Client: Which surface of the target does this nanobody cover?

The target is ribonuclease H from Bacillota: MIEVYTDAAASGDPGPSAAGVIIKQGATLIEHSFYLNERNNHEAEFLAVIKALEVCREDFPDEIISIRSDAKIVIDTIEKGYTKNEKFSPLLTTIQDLEENFPYVFYKWVPEKQNKNADRVARAALLKHTKLR

The starting nanobody is: QVQLQESGGGLVQPGGSLRLSCAASGFTFSRYIMSWVRQAPGEGREWVSDITRDGKFTFYADSVKGRFTIARDNVKNTLYLLMDSLKSDDTAVYYCARVRGLSGGSVDRIDHWGQGTQVTVSS

The predicted pose of the binder on its target:
């Protein structure tokens, strides 16, 4: 089982946004970060999950994936499997398509205090991209 | 057209065992993650266990881990729940359920439910 922590950071809502992805592999943490362009905060959290699944598709195909996020609305929406929100619907469809690369995916909500590494990586990526302001 | 029919429930003493079965029809059984869910009197539905499409991986709620075993037979289109070391807290209606997609561990992902079978653990 591959444990993955995701978080998004933003400067405004909407605003410049970035994702942090932490893959836990035994005692090793593998860090990924992504600039997400201008997003509202919930979109950024969905995109962080998408980036995590894309990394896992490349590096851990056919593995059981456990995605952890502190964004409760995102976890609840993914677990329901559908939404009427027009901004979330295409993101949810993308997540469901990515799930086909794995035998099973867990989605777990975690408190922010248990997601500090993903938060740090997301904020660092945001600062790096916006540093020249 | 999707049909899920549970059987094997009954009255059992604490520490006893039961084997639940679920006959599936009206869909390609081997293409779906399958689940067991239970509902105790006056309570919400509680996810119990999932099994992957080929049966290679199984997942359990903490409350049943080590006591329950989920299994499937994709030739006979049948889902099973072997329940050992039963406790009074296991008293519930048990539902066979089909999972929408490849993400589970919750009742929110279930798109079809069986009728349920009663399990009562009482001395």
């Amino acid at each position: 089982m591959i444990e993955v922590y995701t978080d998004a950071a933003a400067s405004g809502d909407p605003g410049p946004s970035a994702a942090g992805v932490i893959i836990k592999q035994g005692a090793t943490l593998i860090e990924h970060s992504f600039y997400l362009n201008e997003r509202n905060n919930h979109e950024a959290e969905f995109l962080a999950v998408i980036k995590a699944l894309e990394v896992c598709r490349e590096d851990f195909p056919d593995e059981i994936i456990s995605i952890r996020s502190d964004a409760k609305i995102v976890i609840d929406t993914i677990e329901k499997g559908y939404t009427k929100n027009e901004k979330f619907s295409p993101l949810l469809t993308t997540i469901q398509d990515l799930e086909e690369n794995f035998p099973y995916v867990f989605y777990k909500w975690v408190p922010e205090k248990q997601n500090k590494n993903a938060d740090r990586v997301a904020r660092a990526a945001l600062l790096k991209h916006t540093k020249l302001r | 057209q999707v049909q899920l029919q549970e059987s094997g429930g009954g009255l059992v003493q604490p520490g006893g065992s039961l084997r639940l079965s679920c006959a599936a029809s009206g869909f390609t059984f081997s293409r779906y993650i399958m689940s067991w869910v239970r509902q105790a009197p006056g309570e919400g539905r509680e996810w119990v266990s999932d099994i992957t499409r080929d049966g290679k991986f199984t997942f359990y709620a903490d409350s049943v881990k080590g006591r329950f075993t989920i299994a499937r037979d994709n030739v006979k289109n049948t889902l099973y729940l072997l329940m050992d070391s039963l406790k009074s807290d296991d008293t519930a209606v048990y539902y066979c359920a089909r999972v929408r997609g490849l993400s589970g561990g919750s009742v929110d992902r279930i798109d079809h439910w069986g009728q349920g079978t009663q399990v009562t653990v009482s001395s």

Consultant: It covers a strand, target Y104 to Y107, the nearby loop residues I64 and P103, and a helical patch bearing the acidic E79, E99 and E100. The binder's CDR1 and CDR2 gather around target Y104, while CDR3 pairs with the strand and reaches the helices. Numbering is sequential along each chain, with no antibody scheme. All structures and binding effects here are computed, not measured, and may be mistaken.

Client: What does L102V do in CDR3?

Consultant: The modelled interface improves greatly, and this becomes the working design. Like leucine, valine rests against target E99 and E100 and makes a backbone hydrogen bond with target V105. It also reaches target P103, and binder G104 gains a backbone bond with V105, although binder F59, R100 and S103 give up some contact. The shorter side chain may let the loop settle better along the strand.

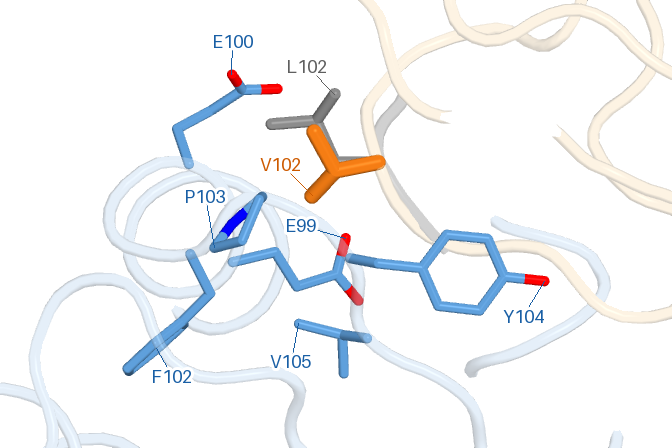
L102V beside target E99, E100, P103 and V105, with the old side chain gray, the new one orange and target residues blue. Only one of the repeated predictions is pictured each time, with dashes for its possible hydrogen bonds; a bond that most other predictions lack is treated as absent in the text.

Client: How about F59D+R109Y?

Consultant: Predicted affinity falls sharply, and no reliable binding pose emerges. In the working design, F59 of CDR2 lies against target I64 and Y104. R109 of CDR3 forms a salt bridge with target E99 and hydrogen bonds to the backbone of target I78 and E79. A hydrophobic contact and a charged anchor are replaced together, so either could be responsible.

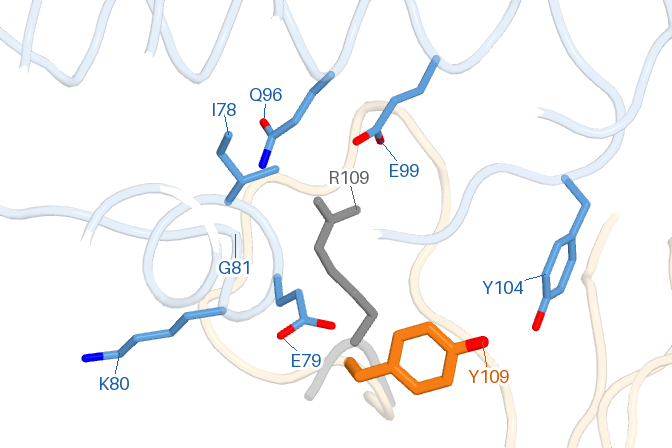
R109Y, overlaid on the earlier pose, near target I78, E79 and E99.

Client: And reversing a CDR3 charge with D108R?

Consultant: That design is a far poorer predicted binder, with no dependable placement on the target. Binder D108 only grazes target E79 and K80, so its contacts hardly explain the drop. Arginine might be repelled by that lysine or disturb the neighboring binder R109.

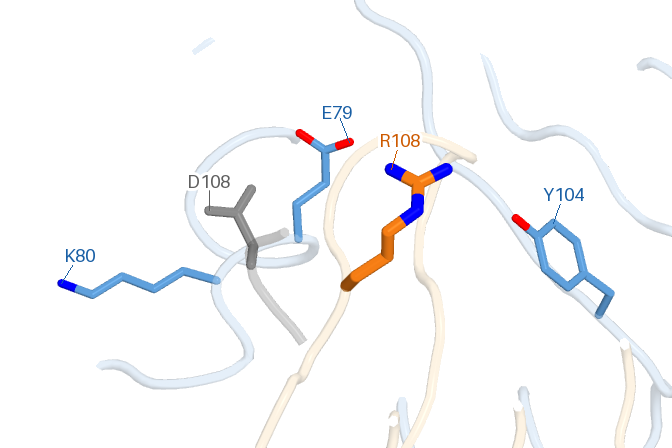
D108R, overlaid on the earlier pose, near target E79 and K80.

Client: What happens with R31G+V102A?

Consultant: Predicted affinity rises, and both edits enter the working design. Binder position 31, in CDR1, has no lasting target contact before or after. Binder A102 stays against target E99 and E100, keeps the bond with V105 and adds a hydrogen bond from its own backbone to E100. Binder S103 now bonds to the V105 backbone as G104 lets go. A small methyl group plausibly allows a closer approach, but neither edit can take the credit alone.

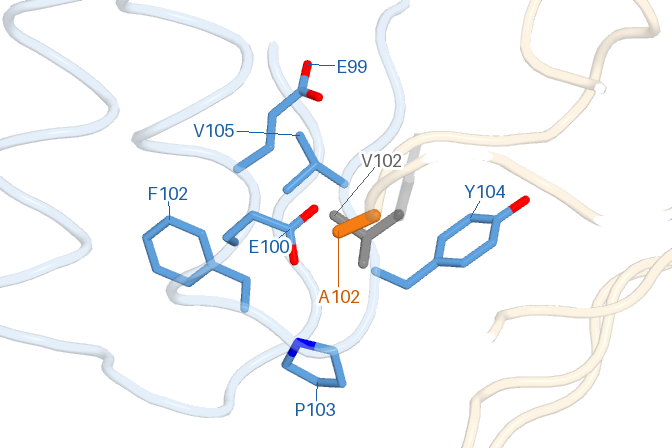
V102A beside target E99, E100 and V105.

Client: Where does S103Y+R109N lead?

Consultant: The modelled interface deteriorates badly, and the nanobody adopts a different pose. Binder Y103 meets target K84, E86 and S89, where serine had bonded to the strand. Binder N109 merely brushes target S89. Asparagine lacks arginine's reach and charge, and tyrosine adds considerable bulk, so both could displace the loop.

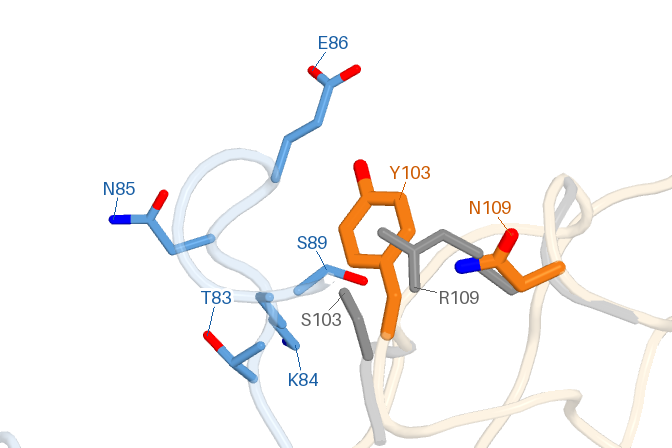
S103Y+R109N near target K84, E86 and S89, with the old binder overlaid on the new pose.

Client: What about G101A, also in CDR3?

Consultant: It is predicted to diminish binding greatly. Glycine skims target E100 and alanine skims target E99, but the adjacent binder A102 loses both its hydrogen bond and its packing with E100. Glycine may permit a backbone shape that positions its neighbor.

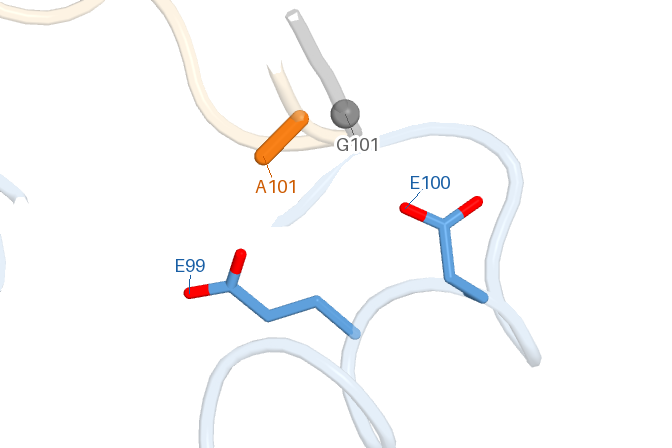
G101A beside target E99 and E100.

Client: How does A102S+R109Y fare?

Consultant: Predicted affinity falls steeply. Neither new residue holds a steady contact, so the bonds from these positions to target I78, E79, E99, E100 and V105 disappear. Binder S103 and D108 lose contacts too. With the arginine also gone, serine's own effect cannot be judged.

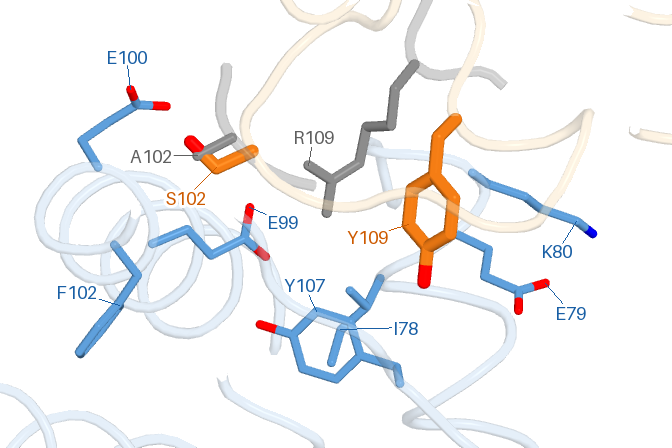
A102S+R109Y near target I78, E79, E99 and E100.

Client: What does G101H give?

Consultant: A much poorer predicted binder. Histidine touches target Q96 and hydrogen bonds to target E100, more than glycine does. Yet binder A102 again loses its hold on E100, and binder R109 loses its bond to the target E79 backbone. Since alanine and histidine both disturb A102, the likely problem is having a side chain here at all.

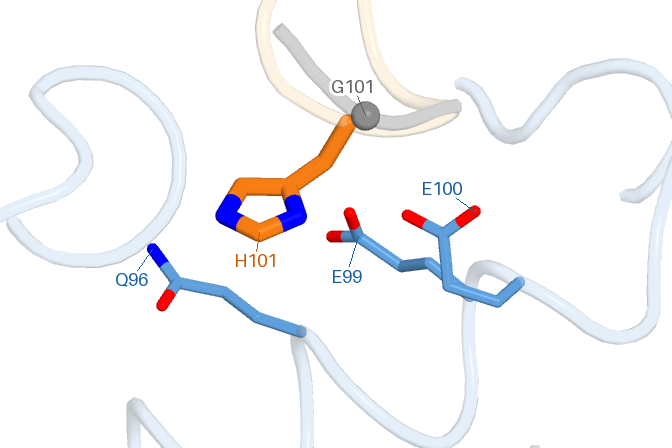
G101H beside target Q96, E99 and E100.

Client: And F59L+R109E?

Consultant: The pair is predicted to diminish binding severely, leaving the pose uncertain. Glutamate puts a negative charge where binder R109 paired with target E99, and it cannot donate hydrogen bonds to backbone carbonyls. Leucine stays hydrophobic but removes the ring beside target I64 and Y104, which may add to the cost.

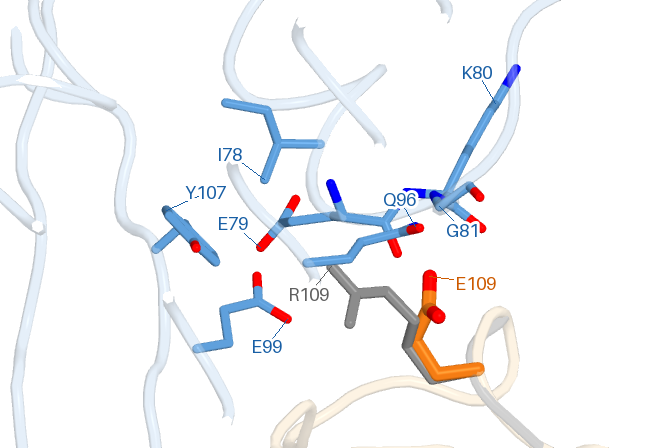
R109E, overlaid on the earlier pose, near target I78, E79 and E99.

Client: What does R109G do by itself?

Consultant: Predicted affinity falls a long way, and no trustworthy pose remains. This edit isolates the position: the salt bridge to target E99, the bonds to target I78 and E79 and the contact with target G81 have no side chain left to make them. Glycine may also loosen the loop, but losing arginine is the simplest explanation that fits every replacement so far.

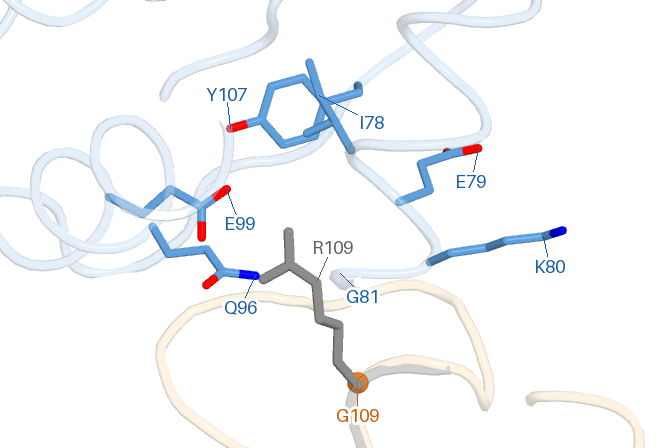
R109G, overlaid on the earlier pose, near target I78, E79, G81 and E99.

Client: How about D50N in CDR2?

Consultant: The modelled interface deteriorates, though less drastically. Asparagine still hydrogen bonds to target Y104 but no longer nestles against it. Binder G104 takes over from G105 in bonding to that tyrosine, and binder A102 loses target E100. The charged aspartate may be better at holding the tyrosine in a position that suits CDR3.

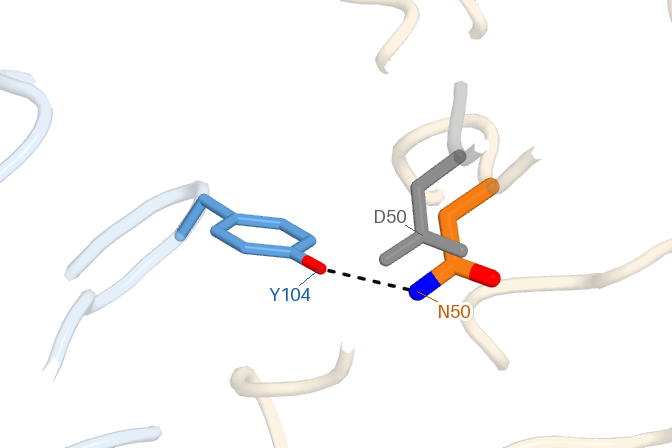
D50N beside target Y104.

Client: What comes of S103A?

Consultant: It is predicted to boost binding and joins the working design. Serine's hydrogen bond to the target V105 backbone goes, and alanine makes only light contact with target E99, V105 and Y107. In exchange, binder G104 regains its backbone bond with V105. Direct backbone pairing may suit this strand better than a bond through a hydroxyl.

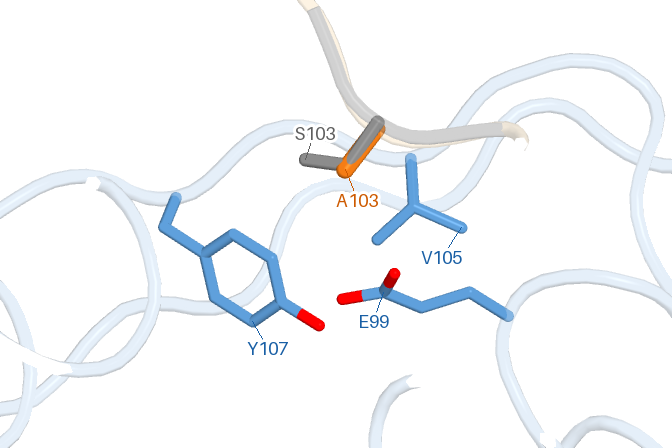
S103A beside target E99, V105 and Y107.

Client: And next door, G104I?

Consultant: This is a far poorer predicted binder, without a convincing pose. Binder G104 lies backbone to backbone with target V105. A branched side chain probably crowds that close approach or rules out a conformation that glycine adopts easily.

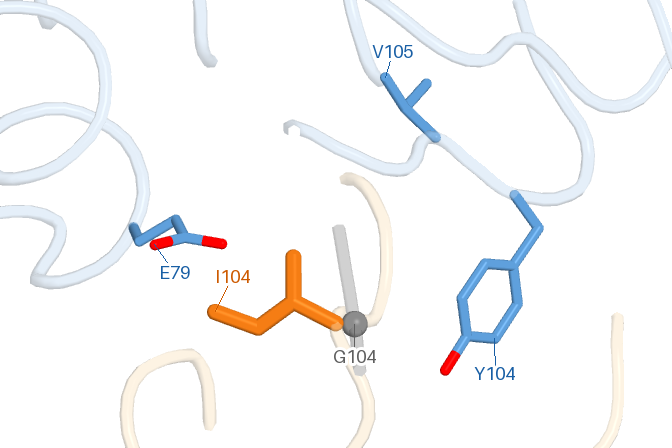
G104I near target E79, Y104 and V105.

Client: What about F57M+G104L?

Consultant: Predicted affinity falls heavily, again with no settled pose. Methionine replaces the CDR2 ring that leans on target I64, and leucine replaces the glycine paired with target V105. Given G104I, bulk at binder position 104 could be enough, while methionine's share is unknown.

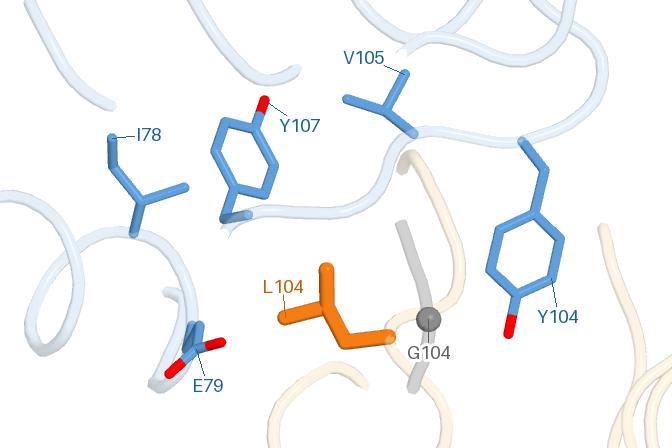
G104L near target I78, Y104, V105 and Y107.

Client: How does R53E+A102I turn out?

Consultant: It is predicted to diminish binding strongly, and the nanobody cannot be placed with confidence. In the working design, R53 of CDR2 forms a salt bridge with target E100, so glutamate would turn attraction into repulsion. Isoleucine adds bulk where binder A102 sits against that same residue. Either change could matter.

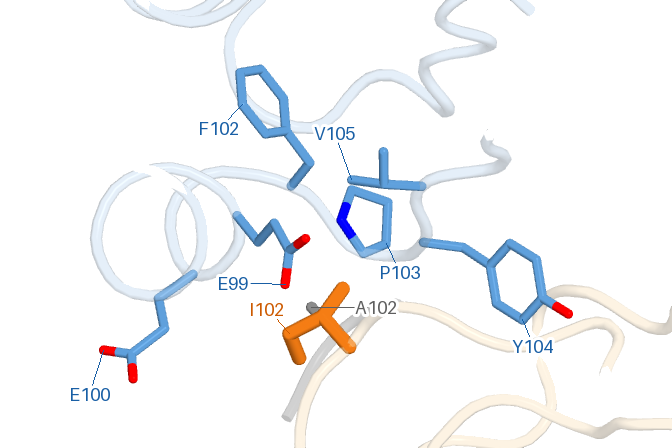
A102I near target E99, E100 and V105.

Client: And A102I alone?

Consultant: The modelled interface deteriorates markedly even with binder R53 intact. Isoleucine touches target E99, E100, Y104 and V105, but alanine's backbone hydrogen bonds to E100 and V105 are gone. The larger side chain seems to hold the loop away from its best position, despite the broader contact.

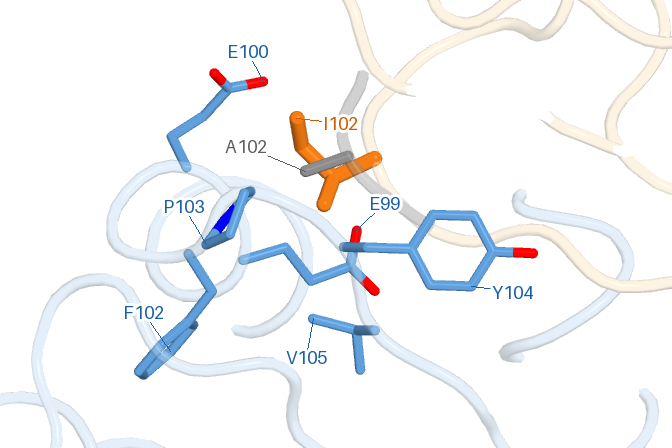
A102I beside target E99, E100, Y104 and V105.

Client: What does F57Y+A102I do?

Consultant: Predicted affinity falls far below that of the working design. Binder Y57 keeps target I64 and adds target P103. Binder I102 retains the backbone bond with target V105 this time, but still lacks the one to target E100. Losing the V105 bond therefore cannot be the whole explanation for these designs, and bulk beside E100 is the likelier common cause.

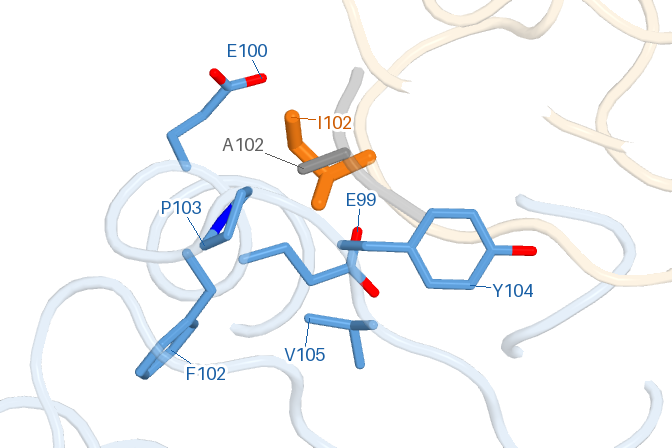
A102I with target E99, E100, P103 and V105.

Client: How about R109Y+I110L?

Consultant: The result is a much poorer predicted binder in a shifted pose. Binder Y109 lies against target E86, away from arginine's partners, while binder A102 loses target E100 and binder D108 loses target K80. Binder position 110 has no steady contact with either side chain. That points toward the missing arginine, though leucine could affect the loop's shape.

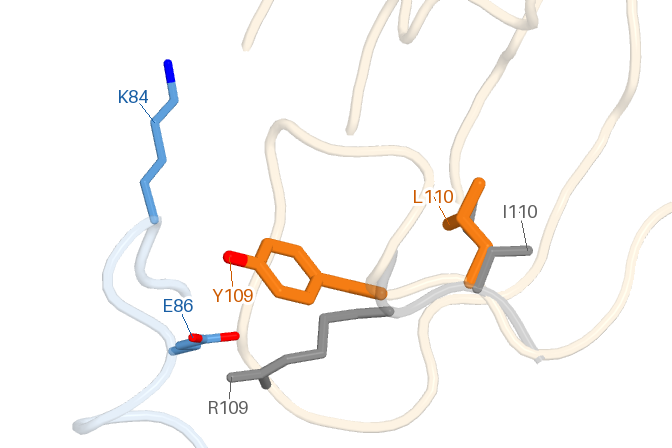
R109Y+I110L near target K84 and E86, with the old binder overlaid on the new pose.

Client: Which design is best overall?

Consultant: The one carrying R31G+L102A+S103A relative to the start. It is a far better predicted binder than the starting nanobody, and its interface is modelled with confidence.

Its sequence is: QVQLQESGGGLVQPGGSLRLSCAASGFTFSGYIMSWVRQAPGEGREWVSDITRDGKFTFYADSVKGRFTIARDNVKNTLYLLMDSLKSDDTAVYYCARVRGAAGGSVDRIDHWGQGTQVTVSS

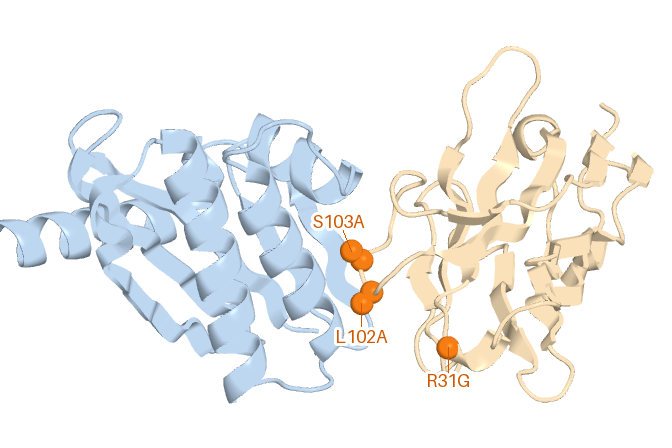
The whole final complex, with the target pale blue, the binder pale orange and the side chains changed by R31G+L102A+S103A as orange spheres.

Client: So what does this target want from a binder?

Consultant: The predictions favor a CDR3 with small side chains, whose backbone can lie close to target E100 and V105. That means glycine at binder positions 101 and 104 and alanine at 102 and 103, with the caveat that A102 arrives together with R31G. They also favor arginine at binder 109, which links target E99 to the backbone of target I78 and E79.

Around target Y104, they prefer aspartate to asparagine at binder 50. Binder I33, T52 and F59 surround that tyrosine, F57 and F59 cover target I64, and R53 pairs with target E100, though no edit isolates any of these.

The changes to avoid are added bulk at binder 101 to 104, replacing binder R109, and arginine in place of binder D108. On this surface, extra side-chain contact is predicted to be a poor trade for the loop's backbone hydrogen bonds.